The target is the UPF0102 protein DDZ84_06340 from unclassified Bacillota.

Target sequence: MQAQDIGRAGEALAREYLASIGYEILECNLRLGRGEIDILACDGEALVVVEVKTRCSAAFGRPEEQLTADKLRTLHRLAARVSAANPGAPVRVDVVAVMADAASGGSLVGAALTHLRGVMV

Starting binder sequence: MSILDVATEVGEELAKKLNLVVIVDSNDRSGGFKGEVMIIVLDKSKNVLIRIRVKEDEDGDPVFEIYDPKSKKSYEVNSKDELIKLVISLVRR

This is the structural model for those sequences.
């Protein structure tokens, strides 16, 4: 399975997981100006900007992947735009990190999904 | 190393060794004040096989509480290696 196919599978797993815990998925790949929100969802009354990060396990070495300060600022600027468009609604940023094992043929069986709720700068 | 980092490493290792989907859920809104992380091992039909609560003891060291819904038994271990071995044995029994 090519890396782009793994990325799409990771986003699909993230959507299934979020729905299973009661989030309502509102938009996928929502463009706001020069930025893009991977998933915009509701968790009760809160609007949630969700970033999905998918990577292969160590078949090609493990990239050091942390939420950089720059990436977090970008996500929170997107969240601020969502807040401005929806006065009164709480808005937060979540991250879903999916580690797929590329050696398993690209199936997401054997995938670990880490959900970081309410990530702050 | 935070308990979220420990839980993520455990989740990745369990997913790989068991070839199952594993969820690591930072149930507190930033991995913050209550300091618990859940690890949920799913079977191939996406039903819960094992739940693991990761928390800190008084010294800030990780403690792992394992619940096995099949036997309705709970276990507690204090090391990542013991946790992984126990969960694998419960899943493969």

Every structure and outcome described here comes from computation rather than laboratory measurement.

The first variant makes three mutations in the starting binder: G11L, V22L and S30L. Binder Val22, in the first strand, forms backbone hydrogen bonds with target Ala111 and Leu113, while Gly11 in the first helix and Ser30 in a loop graze target Ala112 and Arg117, respectively. Computed binding drops sharply, and no reliable arrangement of the complex emerges. Leucine may be too bulky where the helix or strand approaches the target, but no single mutation can be blamed. The starting sequence remains the template, the best design so far and the basis for the next variant.

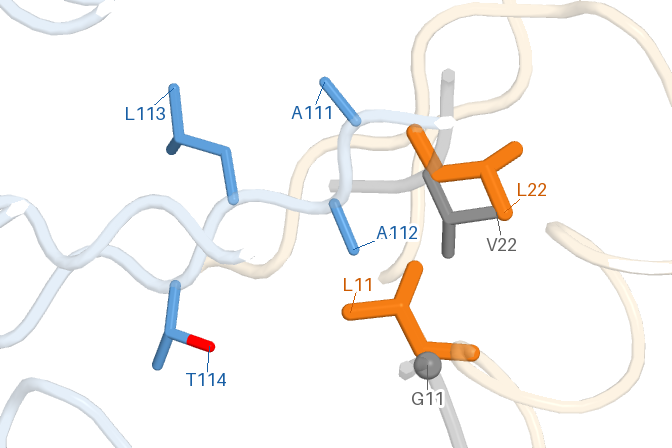
V22L and G11L near target Ala111, Ala112, Leu113 and Thr114, with old side chains in gray, new ones in orange and target residues in blue. The close-ups each come from a single predicted structure, whose polar contacts are dashed; only those that persist from model to model count as bonds in the text.

T8V changes a first-helix threonine that lightly touches target Thr114. This variant comes out ahead in the prediction and becomes the template. Val8 brushes target Arg62 and Glu64 as well as Thr114. Swapping a hydroxyl for a methyl group keeps the shape and may suit a partly buried site, although such light contacts explain little.

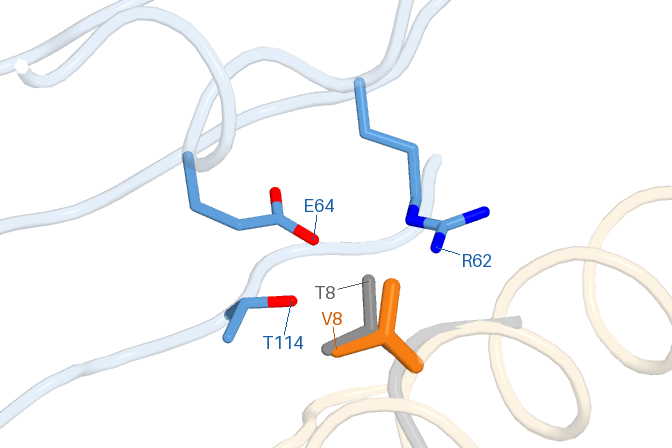
T8V beside target Arg62, Glu64 and Thr114.

In the binder's first strand, D25T replaces an aspartate that forms a salt bridge with target Arg117. The mutation is predicted to weaken binding greatly. Thr25 only skims target Tyr17 and His115, and neighboring binder Ser26 no longer rests against target Leu116. The charge pair probably secures this end of the strand, which a neutral threonine cannot do.

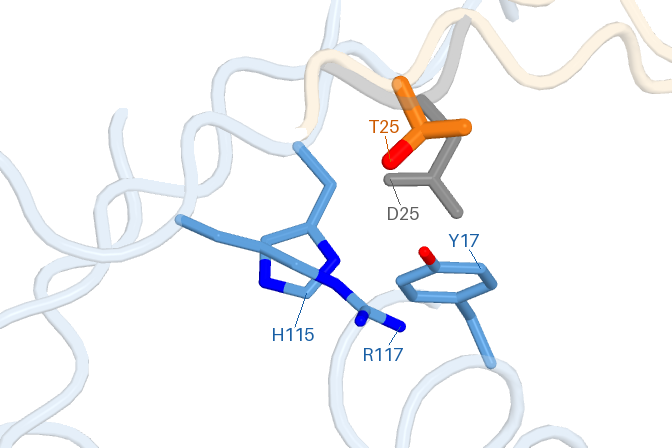
D25T with target Tyr17, His115 and Arg117.

N19R alters a binder loop residue in faint contact with target Val109 and Gly110. Computed binding goes up, and the mutation joins T8V in the template. Arg19 forms a salt bridge with target Asp101 and lies against Val109, while binder Val8 settles onto target Thr114. Arginine plausibly supplies both the reach to meet the carboxylate and an aliphatic stem for packing.

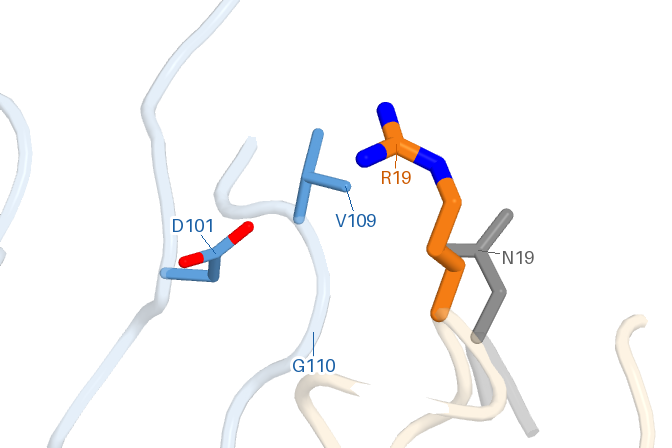
N19R near target Asp101, Val109 and Gly110.

D61S lies in the binder's fourth strand, where Asp61 has no lasting contact with the target. Predicted binding is essentially unchanged, so the mutation is not kept. Ser61 is equally uninvolved. The salt bridge from binder Arg19 to target Asp101 disappears at no evident cost, suggesting that it is not the whole of the arginine's benefit.

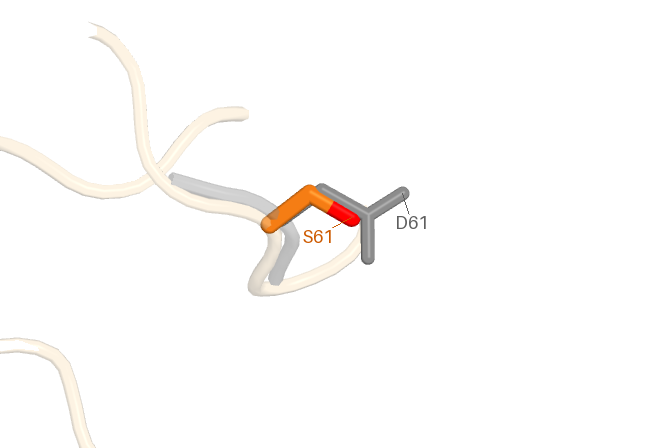
D61S, with no target residue close enough to be drawn.

The next variant combines E12I, D28G and P69V. Binder Glu12, in the first helix, rests on target Met99 and Ala112, whereas loop residues Asp28 and Pro69 have no consistent target partner. The variant comes out about level in the prediction, and the template stands. Ile12 adds packing against target Arg62, binder Asp5 forms a salt bridge with that arginine, and Gly28 grazes target Arg117. Binder Arg19, however, leaves target Asp101 and Val109, so gains and losses may cancel.

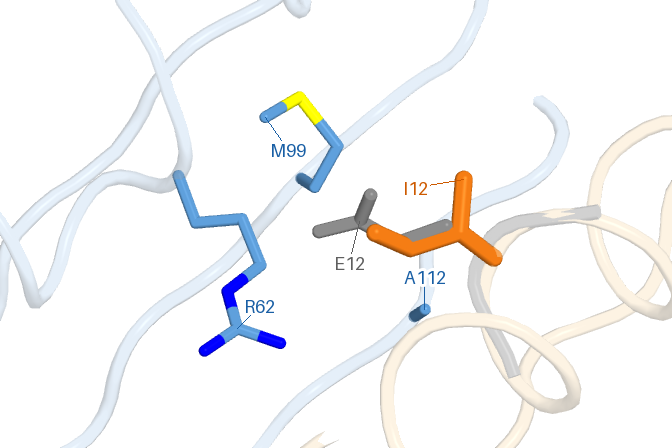
E12I among target Arg62, Met99 and Ala112.

R29P replaces a binder loop arginine that does not steadily engage the target. Computed binding stays about the same, and the proline is not adopted. Pro29 makes only glancing contact with target Arg117 and Gly118, consistent with a position at the margin of the interface.

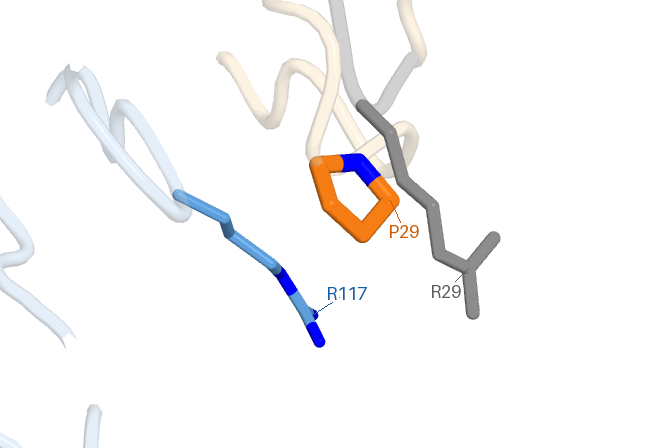
R29P next to target Arg117.

R19A, L20K and D25S are introduced together. Binder Arg19 pairs with target Asp101 and leans on Val109, binder Leu20 brushes target Gly110 and Ala111, and binder Asp25 pairs with target Arg117. The combination is computed to be strongly unfavorable. All three new residues make only light contacts, both salt bridges vanish, and binder Val8 loses its packing on target Thr114, although binder Ser26 gains a backbone hydrogen bond with target Arg117. Given D25T, losing Asp25 is a likely contributor, but its share is not isolated.

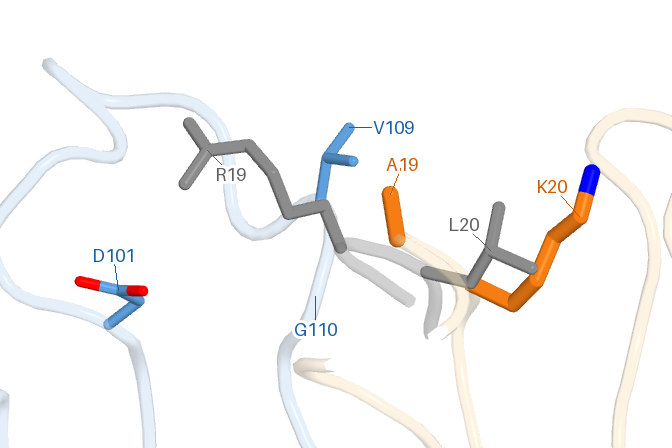
R19A and L20K with target Asp101, Val109 and Gly110.

V22E changes the binder valine whose backbone pairs with target Ala111 and Leu113. It is predicted to destabilize the complex severely, leaving the binder without a dependable placement. Although those hydrogen bonds involve only backbone atoms, the side chain evidently matters. Valine favors strand geometry, whereas glutamate may bring an unpaired charge into nonpolar surroundings.

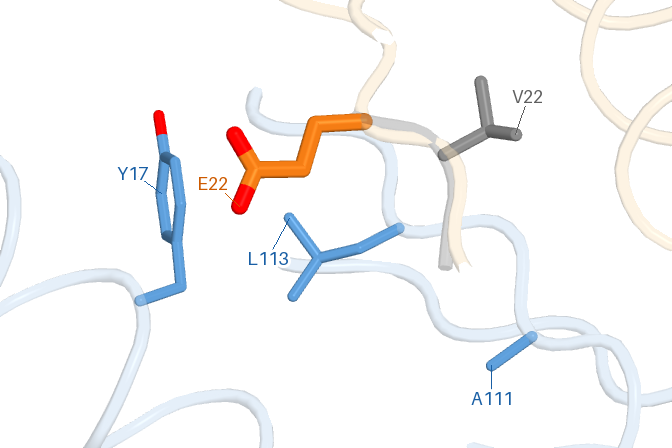
V22E near target Tyr17, Ala111 and Leu113.

E12I and D28G return, this time with S26D. In the template, Glu12 lies against target Met99 and Ala112, Asp28 has no regular target contact, and loop residue Ser26 shares a backbone hydrogen bond with target His115. The variant is predicted to strengthen binding, and all three mutations enter the template. Asp26 keeps the His115 bond, packs against target Leu116 and hydrogen bonds to the backbone of target Arg117, which Gly28 lightly touches. Farther along the loop, binder Ser30 meets target Val119, and binder Gly31 pairs with the Arg117 backbone. Binder Ile12 and Asp5 again engage target Arg62. Comparison with the earlier neutral combination points to Asp26, which may hold the loop against the target.

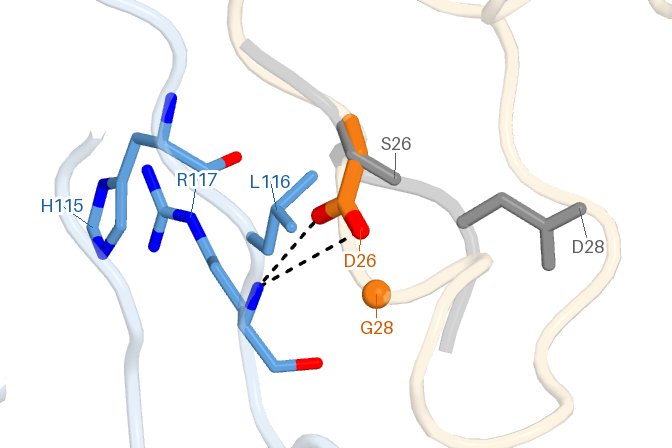
S26D and D28G alongside target His115, Leu116 and Arg117.

S30W places a tryptophan where the binder's serine rests on target Val119. The variant falls far behind in the prediction. Trp30 lies against target Ile21 instead, and binder Asp26 loses its contacts with target His115, Leu116 and Arg117. The indole probably cannot fit where serine sat and shifts the binder out of position.

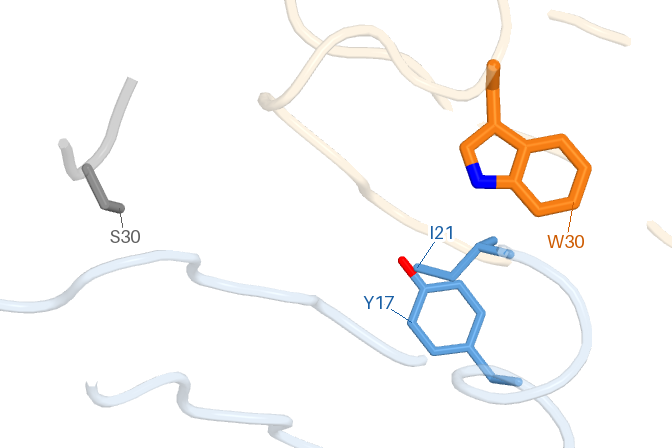
S30W with target Tyr17 and Ile21, the old binder laid onto the new pose.

Another variant carries D5W, V8N and L20F. Binder Asp5 holds target Arg62 through a salt bridge, a hydrogen bond and packing; binder Val8 sits against target Arg62 and Thr114; and binder Leu20 skims target Gly110 and Ala111. Computed binding goes down steeply. Trp5 finds no stable partner, Asn8 trades packing for a hydrogen bond to Thr114, and Phe20 remains as peripheral as the leucine. Releasing Arg62 is a plausible cause, though the mutations are not tested separately.

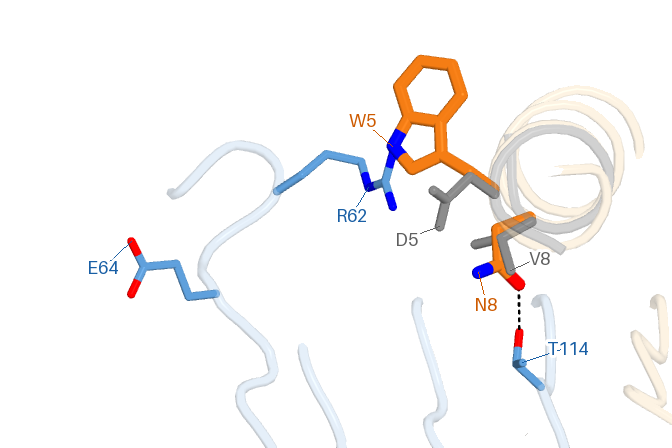
V8N and D5W near target Arg62, Glu64 and Thr114.

D26S restores the binder's original serine in place of the aspartate that contacts target His115, Leu116 and the Arg117 backbone. The reversion is computed to be unfavorable. Ser26 retains the first two contacts but not the hydrogen bond to Arg117, and binder Ser30 and Gly31 lose their hold on target Val119 and Arg117. This single mutation isolates a contribution from Asp26 and supports the idea that it organizes the loop.

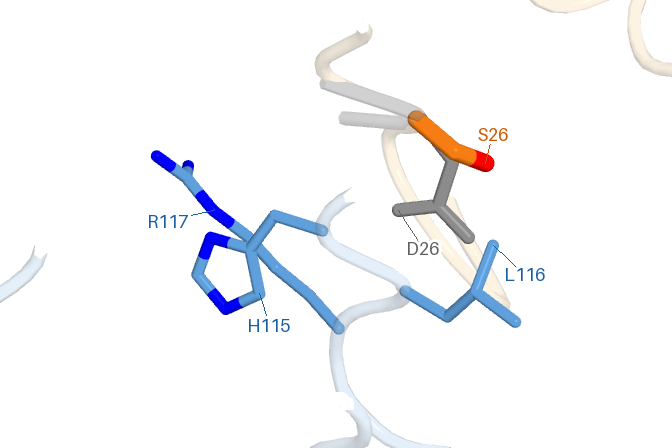
D26S beside target His115, Leu116 and Arg117.

D25I substitutes a nonpolar residue for the binder aspartate paired with target Arg117. The prediction puts this variant far behind the template. Ile25 merely brushes target Tyr17, His115 and Arg117. Binder Asp26 now bonds to the Arg117 backbone through its own backbone, and the contacts of binder Ser30 and Gly31 with target Val119 and Arg117 are lost. Threonine and isoleucine both suit strands, so the missing negative charge is the likelier explanation for both results.

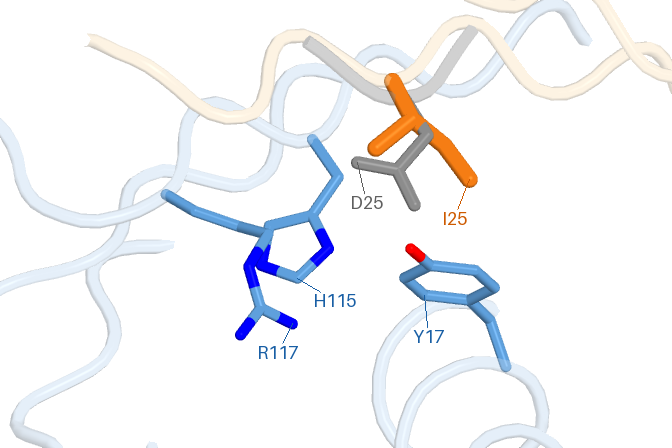
D25I with target Tyr17, His115 and Arg117.

G11F, A15L and I23F each enlarge a binder residue. Gly11 grazes target Ala112, Ala15 in the same helix nestles against target Gly110, Ala111 and Ala112, and Ile23 in the strand lies on target Tyr17 and Leu113. Together they are predicted to weaken binding drastically, and no trustworthy pose results. The helix may need small residues to approach the target. Both variants that enlarge Gly11 lose a defined pose, but each also carries other mutations.

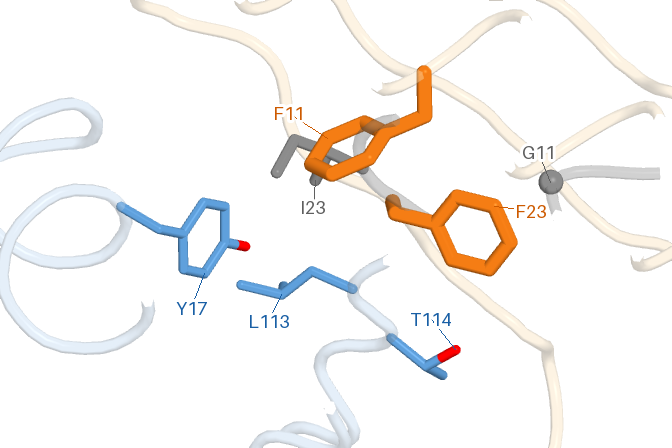
I23F and G11F near target Tyr17, Leu113 and Thr114.

L4Q, V21G and G31T affect the binder's first helix and two loops. Leu4 rests on target Leu116, Val21 lightly touches target Leu13 and Ala111, and Gly31 shares a backbone hydrogen bond with target Arg117. The set is computed to be highly unfavorable. Gln4 scarcely reaches Leu116, Gly21 only grazes Ala111, Thr31 has no persistent contact, and binder Ser30 leaves target Val119. Reduced hydrophobic packing and the loss of a loop shape accessible to glycine may both contribute.

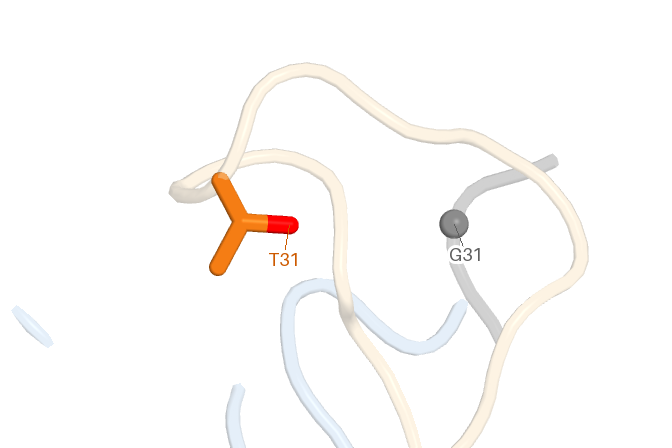
G31T, with the old binder laid onto the new pose and no target residue close enough to be drawn.

V8K, A15N and I23V alter three packed binder residues: Val8 against target Arg62 and Thr114, Ala15 against target Gly110 through Ala112, and Ile23 against target Tyr17 and Leu113. The variant is predicted to destabilize the complex substantially. Lys8 keeps its packing and gains a salt bridge with target Glu64, but brings its positive charge close to Arg62. Asn15 loses Gly110, while Val23 retains both partners. Binder Ile12, Lys16 and Gly31 also lose contacts with target Ala112, Asp101 and Arg117, respectively, although binder Lys46 now meets target Glu16. Charge repulsion and crowding beneath the helix may outweigh the new interactions.

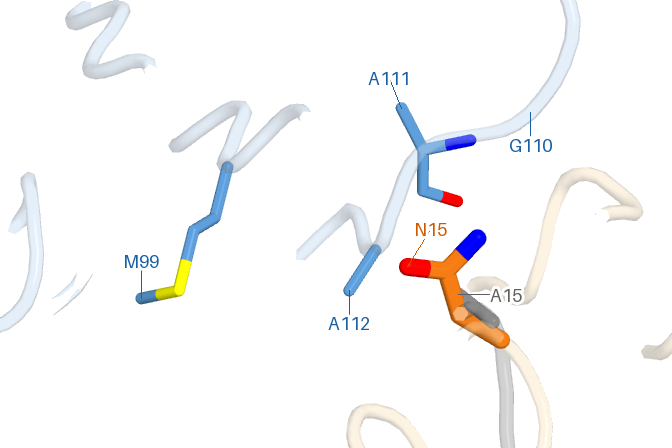
A15N among target Met99, Gly110, Ala111 and Ala112.

The best design overall carries T8V, E12I, N19R, S26D and D28G. It comes out far ahead of the starting binder in the prediction, with a confidently modelled interface.

Final binder sequence: MSILDVAVEVGIELAKKLRLVVIVDDNGRSGGFKGEVMIIVLDKSKNVLIRIRVKEDEDGDPVFEIYDPKSKKSYEVNSKDELIKLVISLVRR

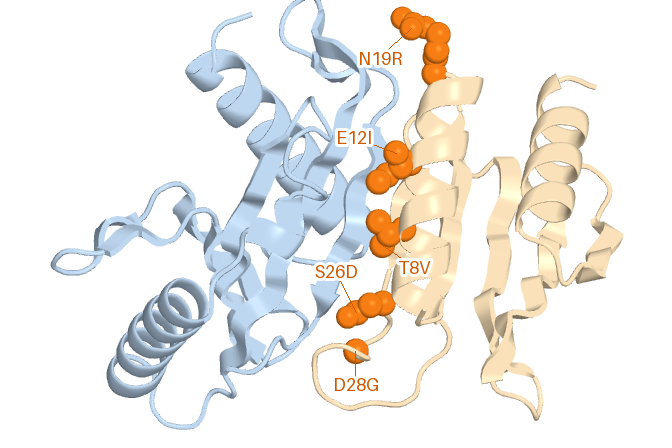
The whole final complex, with the target in pale blue, the binder in pale orange and the side chains that differ from the start as orange spheres.

For this target, the predictions favor a binder strand that pairs with the backbone of target Ala111, Leu113 and His115 through binder Val22, Val24 and the adjoining Asp26. Nonpolar, branched side chains suit positions 22 to 24, with Ile23 covering target Tyr17 and Leu113. Two binder aspartates have direct support from single mutations: Asp25 pairs with the charge of target Arg117, and Asp26 bonds to its backbone. Beyond them, small residues at binder positions 30 and 31 appear to let the loop follow target Arg117 and Val119.

Along the binder's first helix, the favored pattern is nonpolar packing by Leu4, Val8 and Ile12 across target Leu116, Thr114, Arg62 and Met99, with Asp5 facing Arg62 and small residues at positions 11 and 15. Of these, only Val8 is tested alone. Arginine is preferred to asparagine at binder position 19, where it packs against target Val109, although its salt bridge with target Asp101 is absent from the final model. There, binder Lys16 lies against Asp101, and binder Lys46 pairs with target Glu16. The predictions argue against glutamate at binder position 22, a neutral residue at 25 and tryptophan at 30. Less certainly, because the evidence comes from combined mutations, they also disfavor bulk at 11 or 15, polar or positive replacements at 4 or 8, and the loss of Asp5 or Gly31.